Client: The target is metallopeptidase immA: MLNLKLRAKNLVKKYGTSDPYYIARELKFEIVFCDMPYKINGMWRRILRRKYIFIDENLNEWQKKAVLCHELGHFLCHKGYSSYNIAGRTFFQNTRKENEANAFSAELMSYSSDIDKRYIIQFLELGHKK

My starting nanobody, numbered sequentially like the target, is: EVQLLESGGGEVQPGGSLRLSCAASGFTVDDYFMSWYRQAPGKQREWVSIIFPFGLIFYAESVKGRFTISRDNAKNTLYLQMSSLRAEDTAVYYCARIDPVTSTSRRGSKKYWGQGTLVTVKP

Consultant: All structures and binding effects here are computed, not measured.

Client: What would you expect from T104P with K111Y?

Consultant: Expect much weaker binding, likely. Binder Thr104 rests against target Tyr21, Tyr22 and Arg25, while binder Lys111 forms a salt bridge with target Glu57. Tyrosine lacks that charge, but the mutant cannot be placed reliably, so the cause is uncertain.

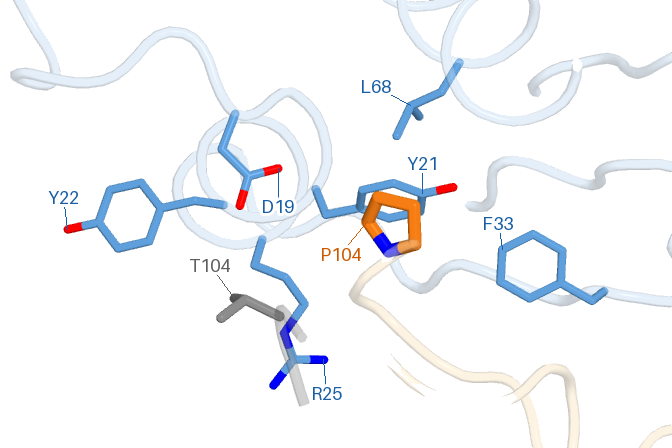
T104P overlaid on the earlier pose, with the old side chain gray, the new orange, and target residues including Tyr21, Tyr22 and Arg25 blue. Only one of the repeated predictions is pictured each time, with dashes for its possible hydrogen bonds; the text counts only contacts that most of the models share.

Client: Rate F58W with T104P as positive, negative or null for affinity.

Consultant: Negative, most likely. Phe58, in the binder's CDR2, touches target Pro37 and Met43. Tryptophan adds bulk and proline restricts the CDR3 backbone, but no dependable structure shows which matters.

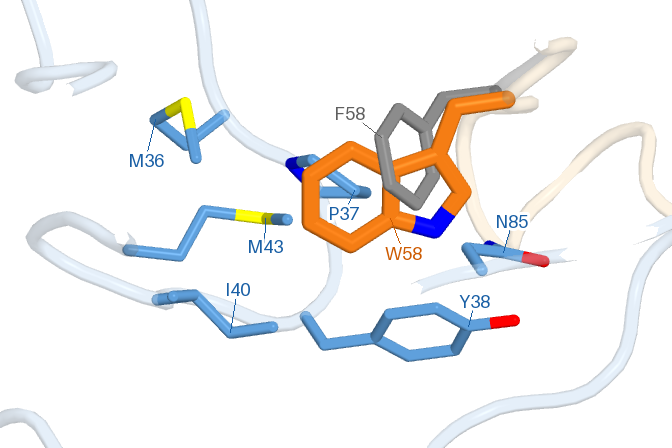
F58W near target Met36, Pro37 and Met43.

Client: What do S109N and K111D do to binding?

Consultant: They are predicted to weaken it greatly. Binder Ser109 hydrogen-bonds to the backbone of target Phe33. The new contacts are unresolved, though aspartate at 111 would plausibly repel target Glu57.

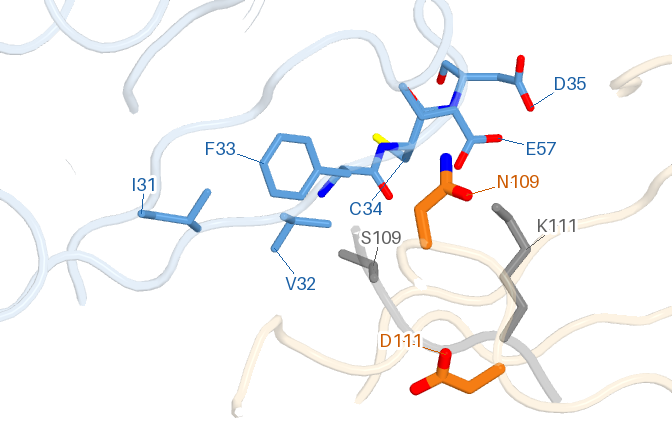
S109N and K111D overlaid on the earlier pose, near target Phe33 and Glu57.

Client: Before I order L56E with F58W, do they hurt binding?

Consultant: No, they should help greatly, and this mutant becomes the running best. Binder Leu56 only grazes target Met43, whereas Glu56 forms a salt bridge with target Arg45. The larger Trp58 keeps target Pro37 and Met43 and adds Met36, Phe54 and Ile86, a hydrophobic patch. Either substitution could drive the gain. Binder Glu61 also pairs with target Arg89, though binder Lys64 brings a like charge near that arginine.

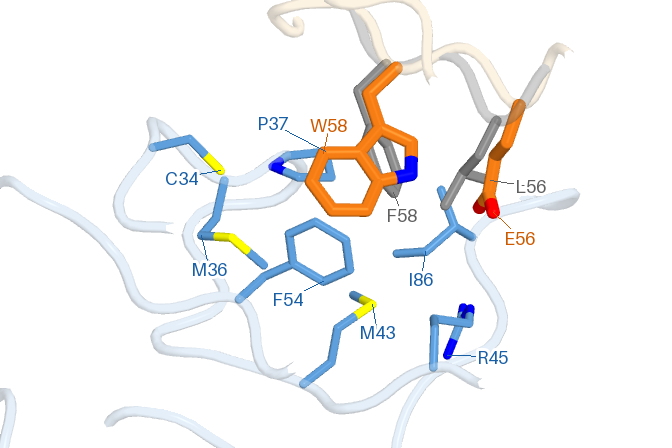
F58W and L56E near target Met43, Arg45 and Ile86.

Client: What would you expect from R107F with G108T?

Consultant: Expect stronger binding, probably, so both carry forward. Like the arginine, binder Phe107 touches target Tyr21 and Glu61 and makes a backbone hydrogen bond to target Lys64. Position 108 still just brushes target Phe33. Contacts with target Arg89 and Arg25 are lost elsewhere, so the interface doesn't explain the gain.

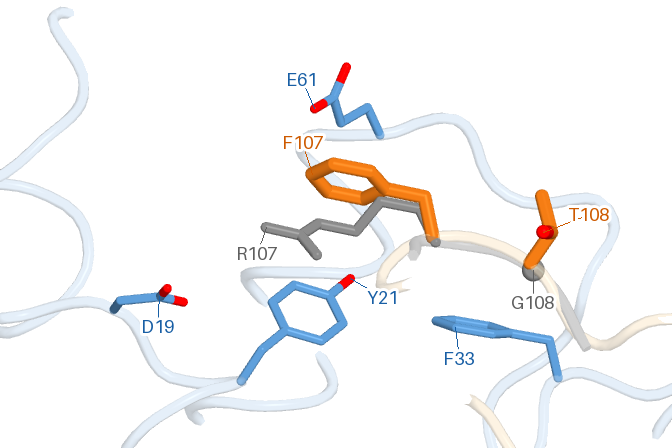
R107F and G108T near target Tyr21, Phe33 and Glu61.

Client: How do you rate P53I with T104P for affinity?

Consultant: Negative, most likely. Neither position holds a steady contact in the running best. Binder Ile53 now skims target Ile47 and Tyr52, and Pro104 meets target Tyr21, but CDR2 loses packing against target Ile47, Leu48 and Phe54. Changing prolines may reshape the loops.

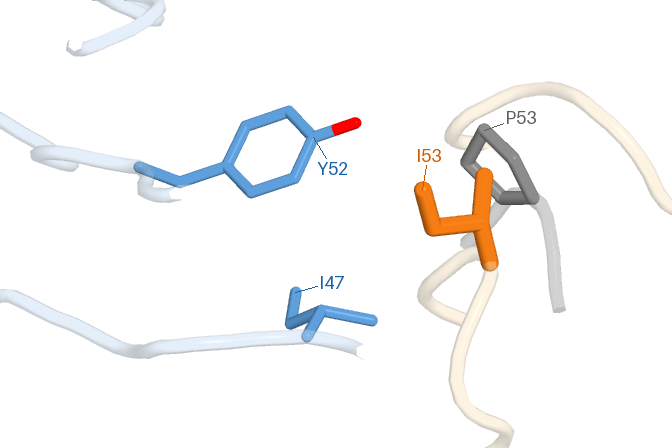
P53I near target Ile47 and Tyr52.

Client: What do W58Y and P100N do?

Consultant: They sharply weaken predicted binding, leaving no trustworthy arrangement. Tyrosine may cover less of the hydrophobic patch than binder Trp58, and polar asparagine may suit target Val32 less than binder Pro100 does.

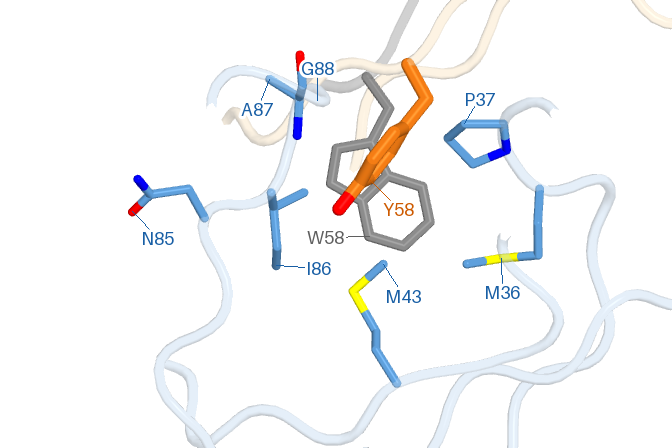
W58Y near target Met36, Pro37, Met43 and Ile86.

Client: Would F107Y with S109L hurt binding?

Consultant: Yes, it is expected to suffer badly. Position 107 gains a hydroxyl near target Tyr21, while 109 loses the one bonded to the target backbone. The latter is a plausible cause, but the mutant's placement is uncertain.

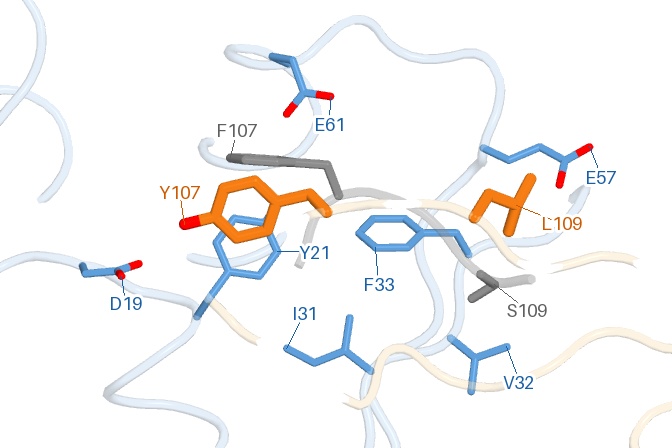
F107Y and S109L near target Tyr21, Phe33 and Glu61.

Client: What should I expect from F52L with K111Y?

Consultant: Much weaker binding, likely. Binder Phe52 lies against target Ile47 and Phe54, and leucine keeps only the latter. Binder Tyr111 hydrogen-bonds to target Glu57, giving up lysine's charge attraction.

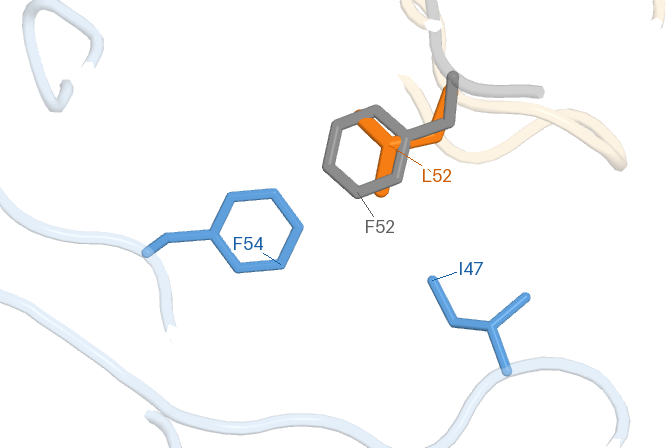
F52L near target Ile47 and Phe54.

Client: Positive, negative or null for F33V with S109M?

Consultant: Negative, most likely. The binder's Phe33, in CDR1, nestles against target Val32, Tyr52 and Phe54, a surface the smaller valine hardly reaches. Binder Met109 touches target Phe33 and Glu57 but loses serine's hydrogen bond. Either loss could matter.

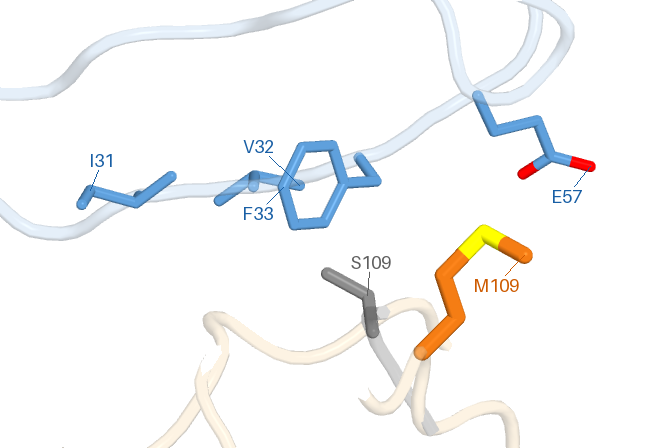
S109M near target Phe33 and Glu57.

Client: What do F52L and T108V do to binding?

Consultant: Nothing notable; predicted binding holds steady and the running best stays. Binder Leu52 reaches both target Ile47 and Phe54 here, and Val108 remains at the fringe of target Phe33. Leucine thus seems tolerable, casting suspicion on K111Y in the earlier pairing.

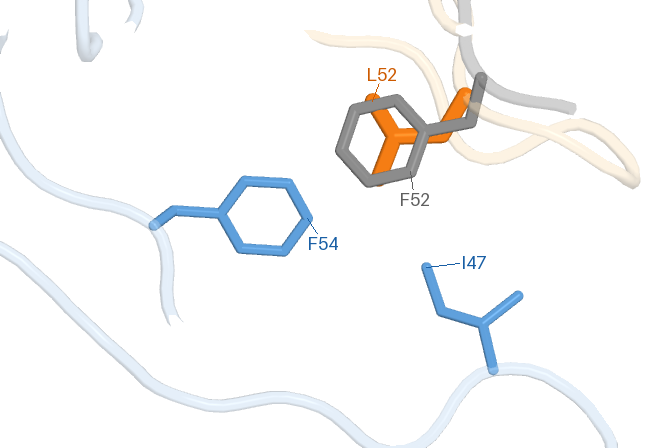
F52L beside target Ile47 and Phe54.

Client: Before I order T108V with S109Y, does binding suffer?

Consultant: Yes, severely, by prediction. Binder Val108 loses its faint contact, and Tyr109 hydrogen-bonds to target Glu57 instead of the backbone of target Phe33. Binder Phe107 also loses its bond to target Lys64. Since T108V appears tolerated alongside F52L, S109Y is the likelier cause.

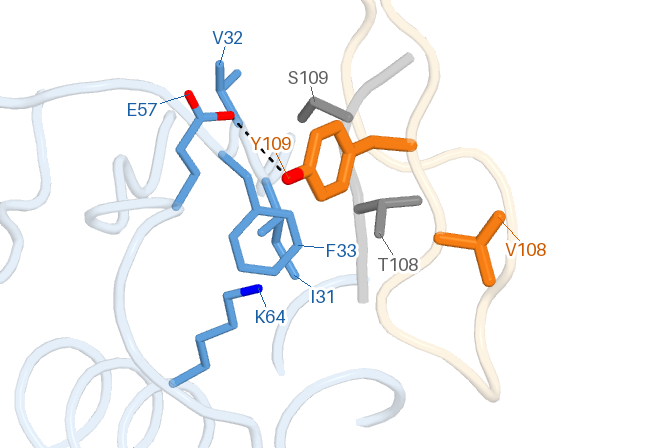
S109Y and T108V near target Phe33, Glu57 and Lys64.

Client: What would you expect from F52Y with K111E?

Consultant: Expect far weaker binding, likely. No clear binding geometry emerges, but glutamate could repel target Glu57, and tyrosine brings a hydroxyl to a position facing hydrophobic target Ile47 and Phe54.

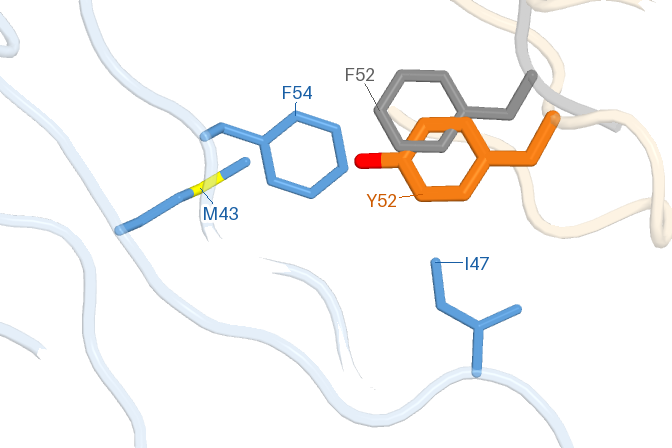
F52Y near target Met43, Ile47 and Phe54.

Client: Rate F54G with F107R for affinity.

Consultant: Positive, most likely, making this the running best. Binder Gly54 gives up most of phenylalanine's contact with target Ile47 and Leu48, and the restored Arg107 touches only target Tyr21. Meanwhile, binder Glu61 regains its salt bridge with target Arg89, and binder Thr104 returns to target Arg25. Glycine might let the binder settle differently, but the two substitutions aren't separated.

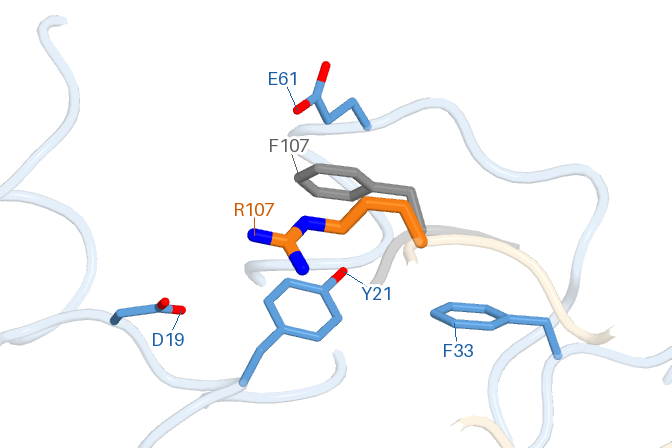
F107R near target Tyr21 and Glu61.

Client: What do F33Y and S109D do to binding?

Consultant: They should weaken it greatly, and the modelled complex is unreliable. Binder Tyr33 adds a hydroxyl at a largely hydrophobic site, while Asp109 introduces negative charge where serine bonds to the target backbone, near target Glu57. Either may fit poorly.

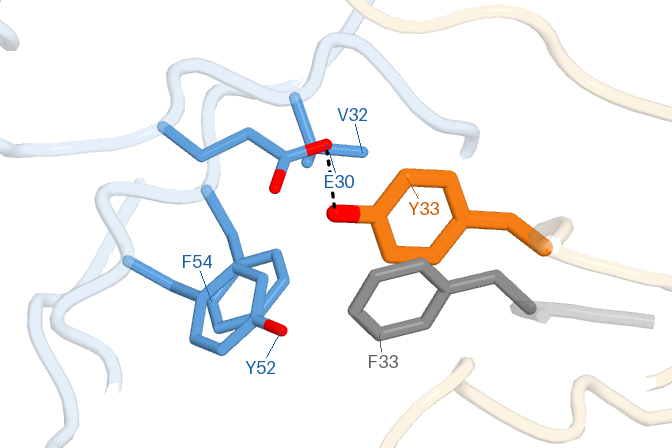
F33Y near target Val32, Tyr52 and Phe54.

Client: Does T102M with K111G hurt?

Consultant: Yes, predicted binding suffers heavily. Binder residue 102 goes from grazing target Arg25 to making a backbone hydrogen bond with it, but Gly111 cannot pair with target Glu57. Binder Tyr37 also loses its hydrogen bond to target Asp35, and the bridge to target Arg89 disappears.

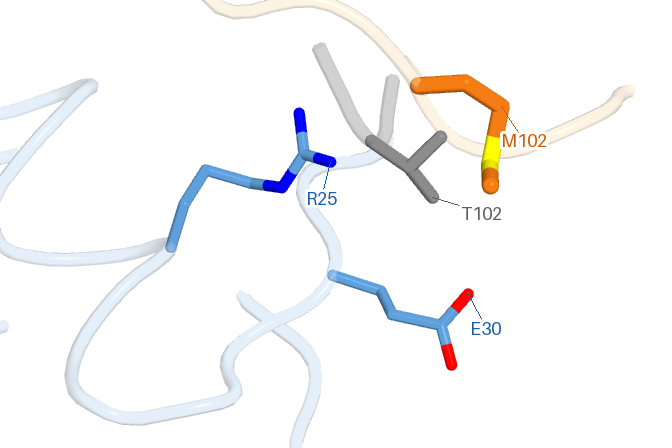
T102M near target Arg25 and Glu30.

Client: What would you expect from P100S with K111R?

Consultant: Expect roughly unchanged binding, so neither is kept. Binder Ser100 trades target Val32 for Tyr52 and adds a hydrogen bond to target Glu30. Binder Arg111 bonds to the backbone of target Phe33 and preserves the bridge to target Glu57, suggesting that positive charge is what counts there.

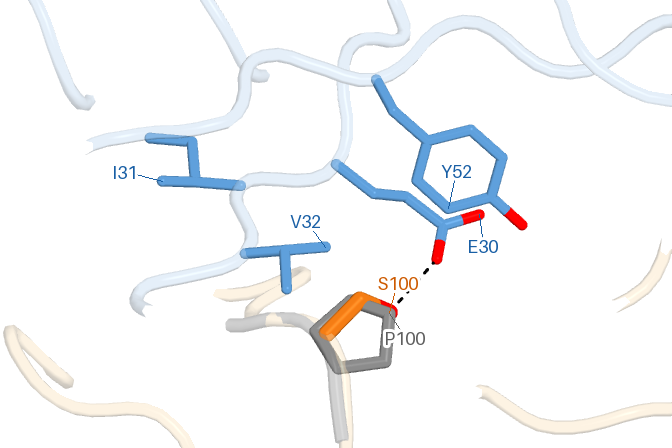
P100S near target Glu30, Val32 and Tyr52.

Client: How do you rate F52I with R107V?

Consultant: Negative, most likely. Binder Ile52 retains target Ile47 and Phe54, while Val107 exchanges packing against target Tyr21 for a backbone hydrogen bond to target Lys64. The cost may be indirect: binder Trp58 loses target Ile86, and binder Glu61 loses target Tyr38 and Arg89.

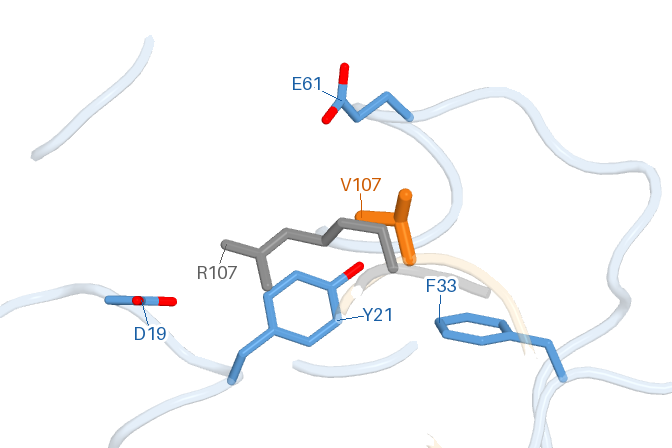
R107V near target Tyr21 and Glu61.

Client: Which design comes out best overall?

Consultant: The one carrying F54G, L56E, F58W and G108T, predicted to bind far better than the start: EVQLLESGGGEVQPGGSLRLSCAASGFTVDDYFMSWYRQAPGKQREWVSIIFPGGEIWYAESVKGRFTISRDNAKNTLYLQMSSLRAEDTAVYYCARIDPVTSTSRRTSKKYWGQGTLVTVKP

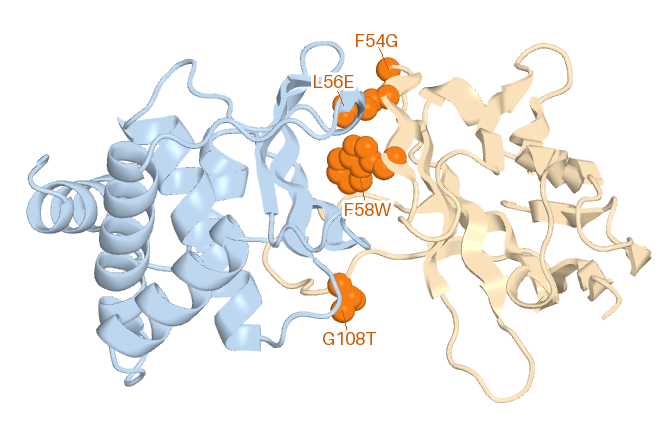
The final complex, with the target pale blue, the binder pale orange, and side chains that differ from the start as orange spheres.

Client: So what does this target want from a binder?

Consultant: The predictions favor hydrophobic packing flanked by complementary charges. Binder Trp58 covers the patch around target Met43, binder Phe33 meets target Val32, Tyr52 and Phe54, and phenylalanine or perhaps leucine suits binder position 52. Binder Glu56 and Glu61 face target Arg45 and Arg89, while lysine or arginine at 111 pairs with target Glu57. Framework residues Tyr37 and Trp47 hold target Asp35.

In CDR3, they favor keeping the hydrogen bonds from Val101's backbone and the small Ser109 to the backbone of target Ile31 and Phe33, with Thr104 against the target helix bearing Tyr21. Binder position 54 seems to need no bulk.

They argue against removing the positive charge at 111, replacing Ser109 or putting proline at 104, since every such mutant fares worse. All substitutions come in pairs, however, so these single-position preferences remain inferences.